# Designing a minibinder against the RelE toxin

The target is a bacterial addiction module toxin, RelE, the toxic partner of a toxin-antitoxin pair. The site is a mostly helical surface with an aromatic and aliphatic patch flanked by charged side chains.

Target sequence: MEIRFFSESVRDFIGSLEEKTRARVYQTIDLFYEAGHTIGLPHSKKIAKDLFELRIRSVQEVRILYTYKQASVVLLHAFIKQSQKIPQKEIKLALQRLSAS

Starting binder, 81 residues: GEELRRLAERLKKRFERAAEMQGVPLEEARRKLERAAKRNPLLRIVFLAVEDPESVSLEDLKRALNEGFYDQVPFLSEPDQ

Predicted complex (target, then binder):
């Protein structure tokens, strides 16, 4: 299963993370390749139709909103979680990117 | 054997994906890995998994797959010195 970024800004955001957090994000993303199929809890949770949340717990708490499209995982939006719930603005942005992907 | 080759292929694929996720062409990534392998024992295991998997012990492959790989791979994004 191939990983694709919605845009270079998503790749750049991940690359800008603190070193341990960045390593944990890459490690978590790699689970898609090794599983050969969709992944679930504790790493992933379905948010809405065709929208999933990848959870990375490290020095920084990172969330990546993503979808499956054809034989790929498309990383739509990544952000640092600063509250217990994902702000609606993050979900809305990911949904906009989902419809444009 | 078979398990050794399977684990080495997993580690090779992880390295290739790490290069892709960081936007580094595989040729450049392999060159950086070869240089880093001279100074870093875990990256040497990765290098051998890519170039000569039969030369690596099963225990070393398991260790590299279970710990430390992604902590070390940021060297791909650093400029050459």
């Amino acid at each position: 299963m191939e990983i694709r970024f919605f845009s270079e800004s998503v790749r750049d955001f991940i690359g800008s993370l603190e070193e341990k957090t960045r390593a944990r994000v890459y490690q978590t993303i790699d689970l898609f390749y090794e599983a050969g199929h969709t992944i679930g809890l504790p790493h992933s949770k379905k948010i809405a139709k065709d929208l999933f949340e990848l959870r990375i717990r490290s020095v920084q708490e990172v969330r990546i909103l993503y979808t499956y499209k054809q034989a790929s995982v498309v990383l739509l939006h990544a952000f640092i979680k600063q509250s217990q719930k994902i702000p609606q603005k993050e979900i809305k942005l990911a949904l906009q990117r989902l419809s444009a992907s | 054997g078979e398990e050794l080759r399977r684990l080495a292929e997993r580690l090779k694929k992880r390295f290739e994906r790490a290069a892709e996720m960081q936007g580094v062409p595989l040729e450049e990534a392999r060159r950086k890995l070869e240089r880093a392998a001279k100074r870093n024992p875990l990256l040497r295991i990765v290098f051998l998994a890519v170039e000569d998997p039969e030369s690596v012990s099963l225990e070393d492959l398991k260790r590299a797959l279970n710990e430390g790989f992604y902590d070390q791979v940021p060297f791909l994004s650093e400029p050459d010195q």

All structures and outcomes here are computed, so read every binding effect as a prediction rather than a measurement.

Initially, binder helix 1 offers Arg10, Arg14 and Arg17 to the target's acidic pair, Asp30 and Glu34. Binder Met21 and Gln22 lie against target Tyr26. From binder helix 5, Tyr70 covers the target surface from Ala23 to Asp30, and Pro74 rests on target Arg22. Substitutions always refer to the binder, and each round is compared with the parent sequence, the best design up to that point.

## Helix 2 and the middle of helix 1

Round 1 makes E34R, which underperforms in silico. The binder's own Glu34, in helix 2, has no lasting contact with the target, yet the variant cannot be placed reliably. The contacts don't explain this.

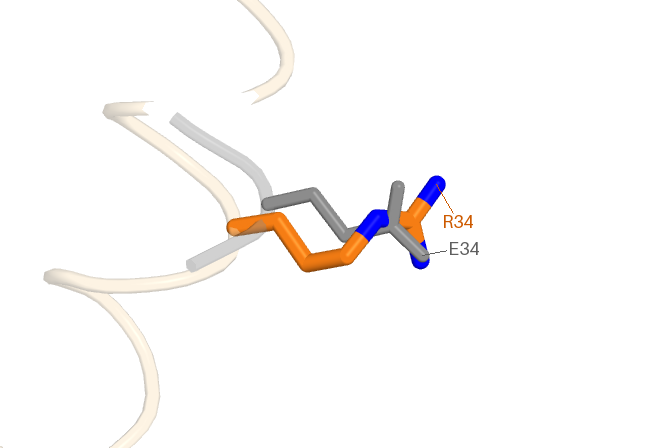
E34R, with no target residue near enough to draw; close-ups show the old side chain in gray, the new in orange and target residues in blue. In every panel, a dashed line is a polar contact in that particular model; some don't hold up in repeat predictions, and the text doesn't count them.

Round 2, R17M, is predicted to bind worse. Binder Arg17 forms a salt bridge with target Asp30 and leans on target Tyr33, while the methionine variant has no dependable binding mode. Methionine is long but neutral, so the missing charge is a likely cause.

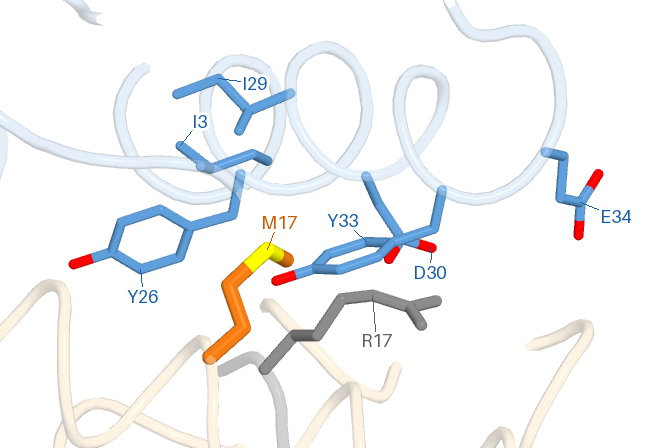
R17M near target Asp30, Tyr33 and Glu34.

## Helix 5 and positions outside the contact area

In round 3, L4K+A18I+P74V outperforms the parent sequence in silico and replaces it. Binder positions 4 and 18 make no regular target contact before or after. Where binder Pro74 touched target Arg22, Val74 meets target Glu19, Ala23 and Tyr26. A compact hydrophobic side chain plausibly suits that surface, though the three substitutions cannot be credited separately.

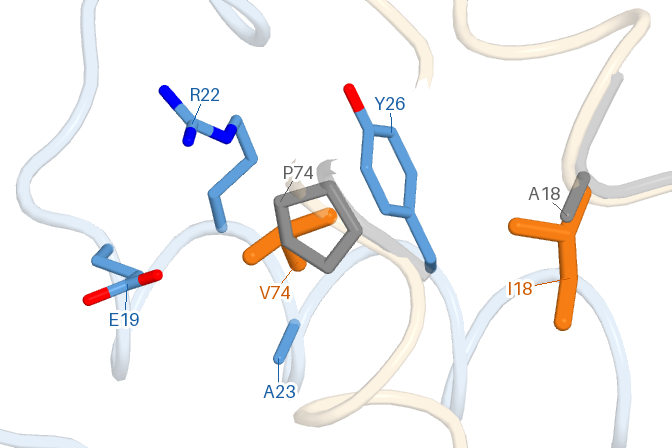
P74V and A18I, with target Glu19, Arg22, Ala23 and Tyr26.

Round 4 brings V56A, a predicted gain that is also carried forward. Neither side chain at this binder loop position engages the target, so the contacts offer no reason. In the updated model, binder Val74 also reaches target Arg22, and binder Arg17 pairs with both target acids.

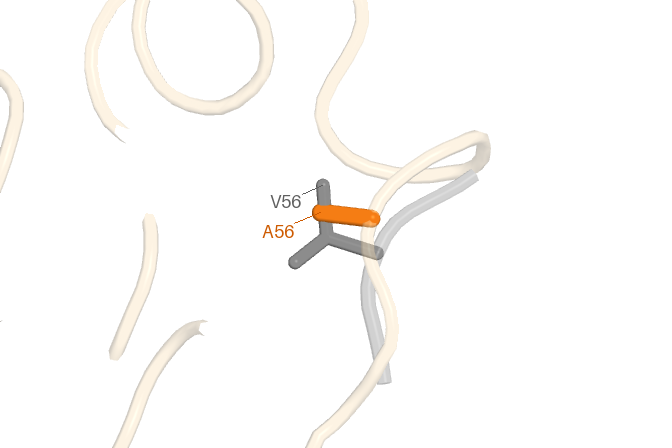
V56A, with no target residue within drawing range.

R14K+R17Q+V74I, in round 5, ranks far worse. Both binder arginines had been pairing with target Asp30 and Glu34, and the variant has no convincing placement. Lysine keeps the charge but lacks arginine's broad hydrogen-bonding head, glutamine is neutral, and isoleucine adds bulk near target Ala23. Any of these could contribute.

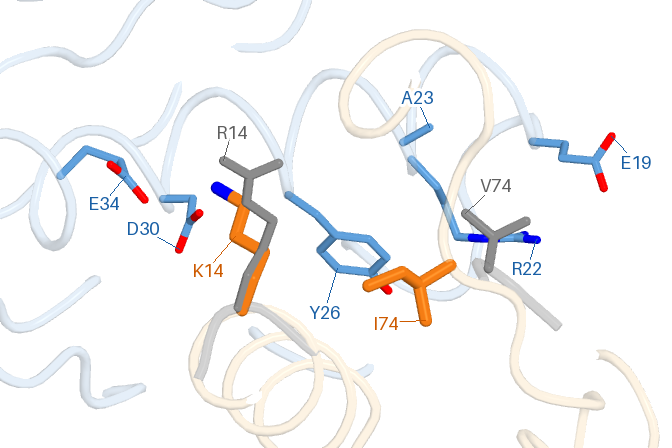
V74I and R14K laid onto the earlier pose, with target Arg22, Ala23, Tyr26, Asp30 and Glu34.

Round 6 tests F75P, and the result is a predicted loss. Neither residue at binder position 75 holds a target contact here, but neighboring Val74 comes away from target Glu19, Ala23 and Tyr26. Proline restricts the backbone and may, in this sequence, reposition that end of helix 5.

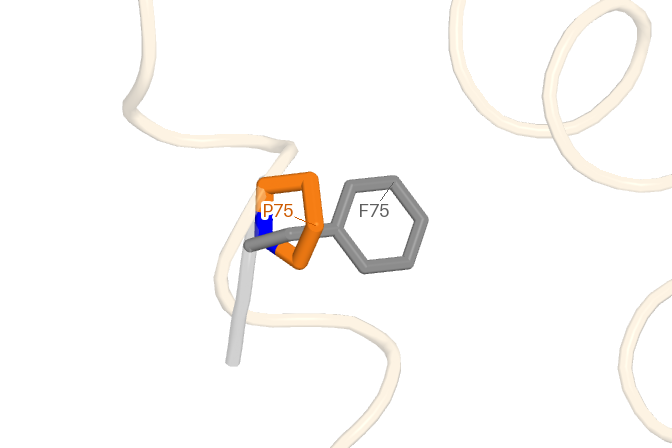
F75P, with no target residue close enough to show.

## The end of helix 1 and the face around target Tyr26

Round 7 combines R17D+Q22R+G23A and is predicted to be severely damaging. No trustworthy complex emerges. Binder Asp17 would put a negative charge beside the target acids that Arg17 paired with, and an arginine replacing binder Gln22 could repel the target's Arg22. Binder Gly23, in a loop, only grazed target Arg11.

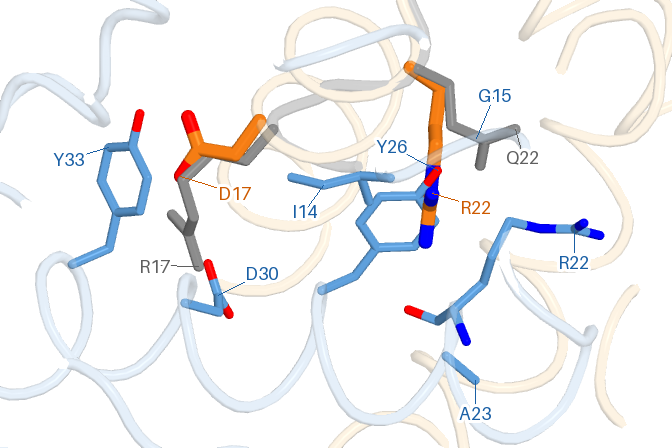
Q22R and R17D laid onto the earlier pose, with target Arg22, Tyr26, Asp30 and Tyr33.

With M21V+Y70N+V74D, round 8 gives a large predicted loss. Binder Met21 had packed against target Tyr26 and Ile29, with a backbone hydrogen bond to target Arg11. Binder Tyr70 had lain across target Tyr26, Gln27 and Asp30, hydrogen-bonding to the last. Shrinking both and putting an acid in place of binder Val74 probably strips away too much nonpolar surface, and the binding mode becomes uncertain.

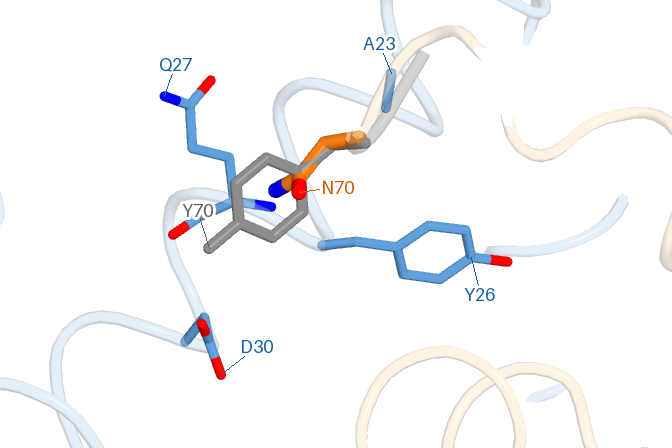
Y70N laid onto the earlier pose, with target Ala23, Tyr26, Gln27 and Asp30.

Round 9, R14T+E20N+Q22K, underperforms badly in silico. Binder Thr14 touches and hydrogen-bonds to target Asp30 but cannot replace the arginine's salt bridges. Binder Asn20 keeps the backbone hydrogen bond to target Arg11, and binder Lys22 stays on target Tyr26, though close to the like charge of target Arg22. Binder Met21 gains target Phe5, while Val74 loses target Glu19, Ala23 and Tyr26. Poorer charge matching and looser packing may both matter.

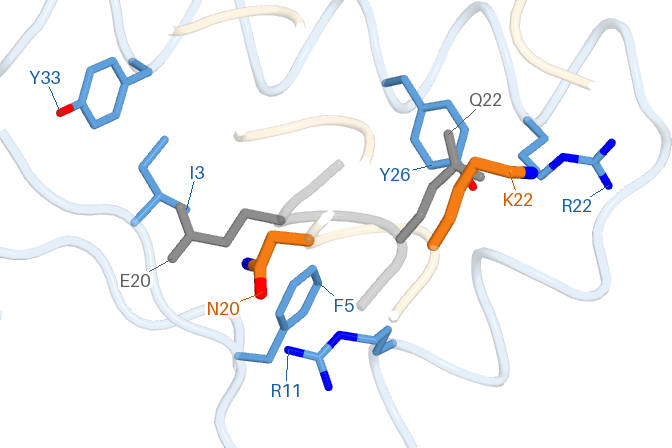
Q22K and E20N, with target Phe5, Arg11, Arg22 and Tyr26.

In round 10, R10Q+E20Q+Q22H is predicted to bind much worse. Binder His22 adds a hydrogen bond to target Tyr26 while still packing there. However, binder position 10 trades its salt bridge to target Glu34 for a glancing touch, and both binder positions 20 and 21 lose their backbone hydrogen bonds to target Arg11. Binder Val74 also leaves target Glu19 and Ala23. The new bond apparently cannot make up for all this.

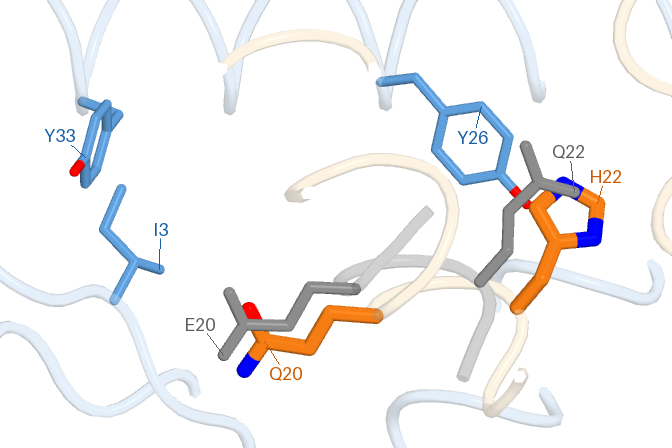
Q22H and E20Q, with target Ile3, Tyr26 and Tyr33.

R14Y+E20P+M21F follows in round 11 and ranks far below the parent sequence. Its position on the target is unresolved. Tyrosine cannot supply binder Arg14's salt bridges, proline may distort helix 1 near target Arg11, and a rigid ring may fit target Tyr26 and Ile29 less well than flexible methionine.

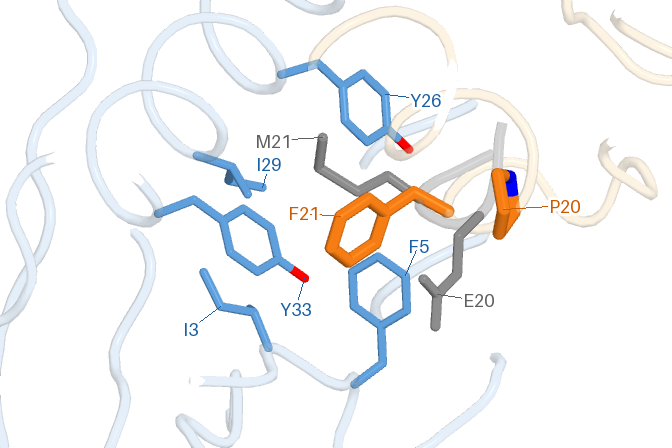
M21F and E20P, with target Phe5, Tyr26, Ile29 and Tyr33.

Round 12 introduces M21L+G23S+Y70N, a steep predicted loss. No reliable complex is found. Leucine keeps binder position 21 hydrophobic, but asparagine cannot span the surface that binder Tyr70 covered, and serine may constrain the loop. This round shares Y70N with round 8, which makes it a suspect without isolating it.

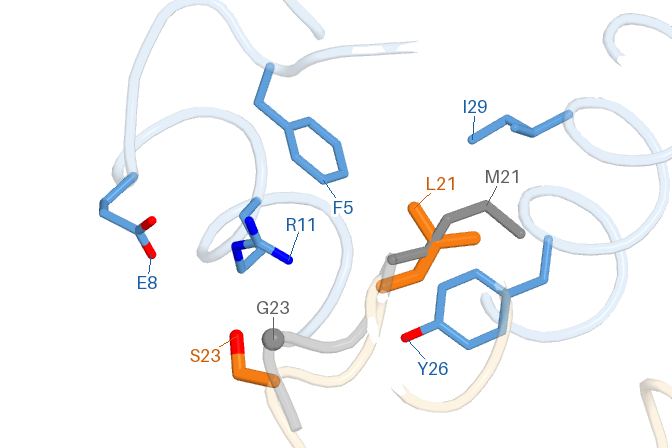
M21L and G23S, with target Phe5, Arg11, Tyr26 and Ile29.

For round 13, R14V+M21H+Y70V is predicted to be highly damaging. Placement is again uncertain. The variant removes a charge facing target Asp30 and Glu34, puts a polar ring by target Ile29, and gives up binder Tyr70's ring and hydroxyl, so blame cannot be divided.

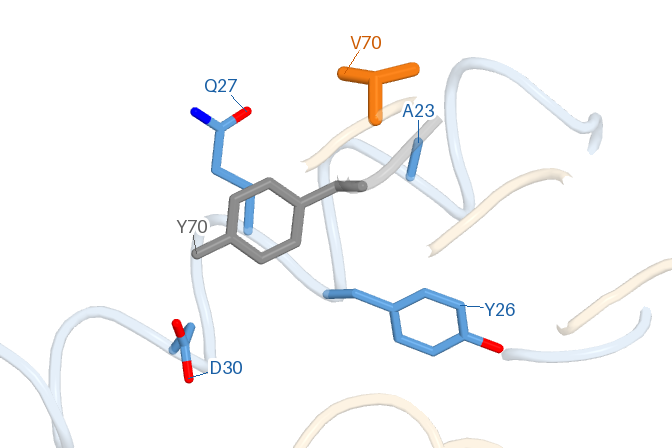
Y70V laid onto the earlier pose, with target Ala23, Tyr26, Gln27 and Asp30.

## Helix 5 and the side chains facing target Asp30

Round 14 makes Q72H, which ranks worse. Binder position 72, in helix 5, makes no sustained target contact with either side chain, leaving the result unexplained.

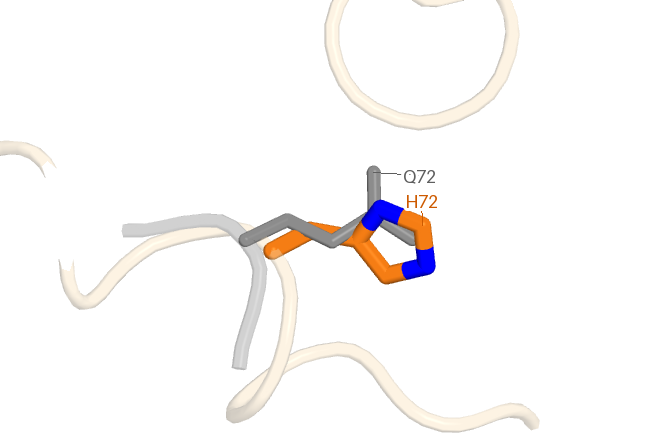
Q72H, with no target residue near enough to include.

R17W, in round 15, is predicted to bind far worse. Tryptophan could in principle pack against target Tyr33, but it cannot form binder Arg17's salt bridges, and the model finds no dependable arrangement. Together with R17M, this suggests that hydrophobic bulk is no substitute for positive charge here.

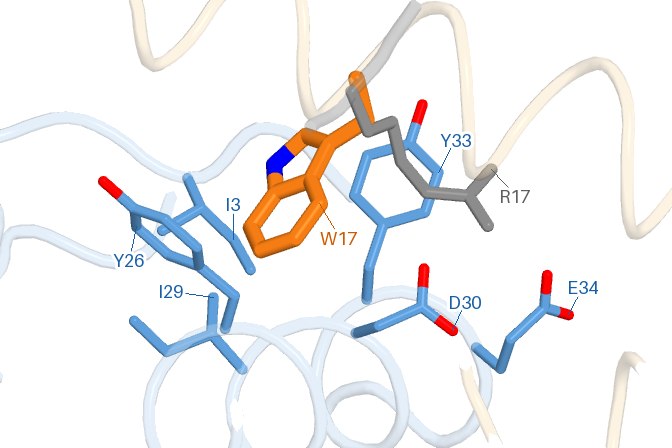
R17W near target Asp30, Tyr33 and Glu34.

Round 16 tries Y70K, which strongly underperforms in silico. Binder Lys70 only brushes target Ala23, giving up the tyrosine's packing and its hydrogen bond to target Asp30. Binder Val73 moves onto target Ala23 and Tyr26, Ser77 hydrogen-bonds to target Arg22, and Val74 leaves target Tyr26. A nearby acid does not guarantee a salt bridge: this position seems to need the ring's shape and hydroxyl more than a charge.

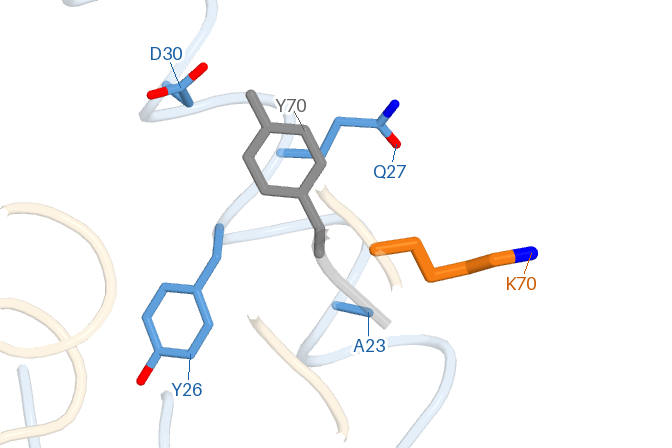
Y70K, with target Ala23, Tyr26, Gln27 and Asp30.

## The edges of the interface

In round 17, E20I+D52A+F75P is predicted to be strongly advantageous and becomes the parent sequence. Binder Ile20 only skims target Arg11, without the former backbone hydrogen bond, and loop position 52 stays clear of the target. Binder Pro75 now rests on target Glu19, taking over from Val74.

Removing two acids may help against a partly acidic site; in the starting model, binder Glu20 sat near target Glu2. F75P alone was a predicted loss, so its effect may depend on context, or its companions may outweigh it.

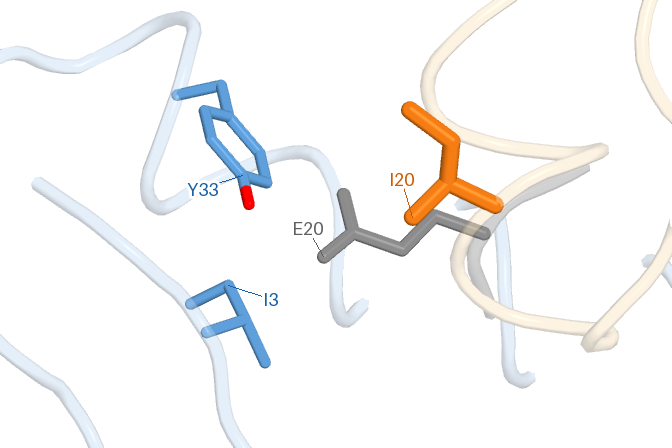
E20I, with target Ile3 and Tyr33.

Round 18 makes E78D and ranks far worse. Binder Glu78, in the loop after helix 5, forms a salt bridge with target Arg22, which Asp78 does not keep. Binder Met21 loses its backbone bond to target Arg11 and Val74 leaves target Ala23 and Tyr26, although binder Arg14 gains a bridge to target Asp30. The charge is unchanged, so the shorter reach is the likely problem.

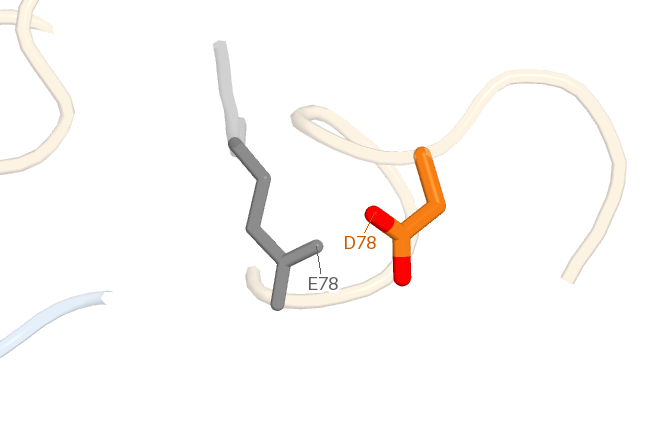
E78D, with the old binder laid onto the new pose and no target residue near enough to draw.

## The complete interface

The best design is that of round 17, carrying L4K+A18I+E20I+D52A+V56A+P74V+F75P. It ranks far better than the start, and its interface is modeled with confidence.

Final sequence: GEEKRRLAERLKKRFERIAIMQGVPLEEARRKLERAAKRNPLLRIVFLAVEAPESASLEDLKRALNEGFYDQVVPLSEPDQ

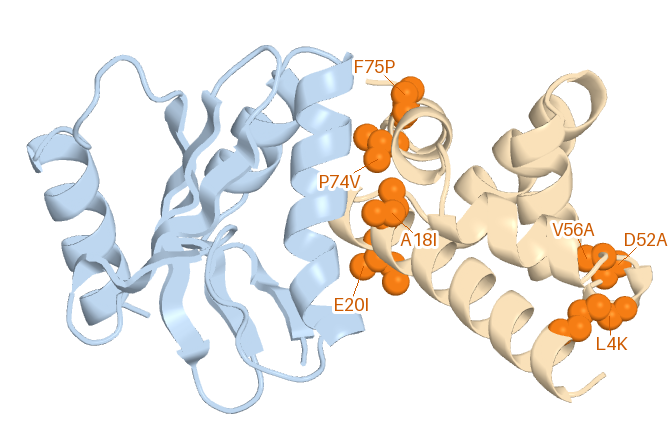
The final complex, with the target in pale blue, the binder in pale orange and side chains that differ from the start as orange spheres.

The predictions favor a packed center around target Tyr26. That means an aromatic hydrogen-bond donor at binder Tyr70, a flexible hydrophobic chain at Met21, neutral Gln22 and compact Val74, with Pro75 beside it in the final context. Of these, Tyr70 has the most direct support, since the evidence for positions 21, 22 and 74 comes from combined substitutions.

Around that center, they favor complementary charges with enough reach. Binder Arg17 pairs with target Asp30 and packs against target Tyr33, and binder Arg14 pairs with target Glu34. Binder Glu78 reaches target Arg22, and binder Asp71, never varied, meets target Arg24. Binder position 20 can be hydrophobic.

The models argue against removing the charge at binder position 17, replacing Tyr70 or shortening Glu78 and, less directly, against losing Arg14 or placing a positive charge near target Arg22. Positions outside the contact area also shift the predicted ranking in both directions, so they should not be treated as free to change.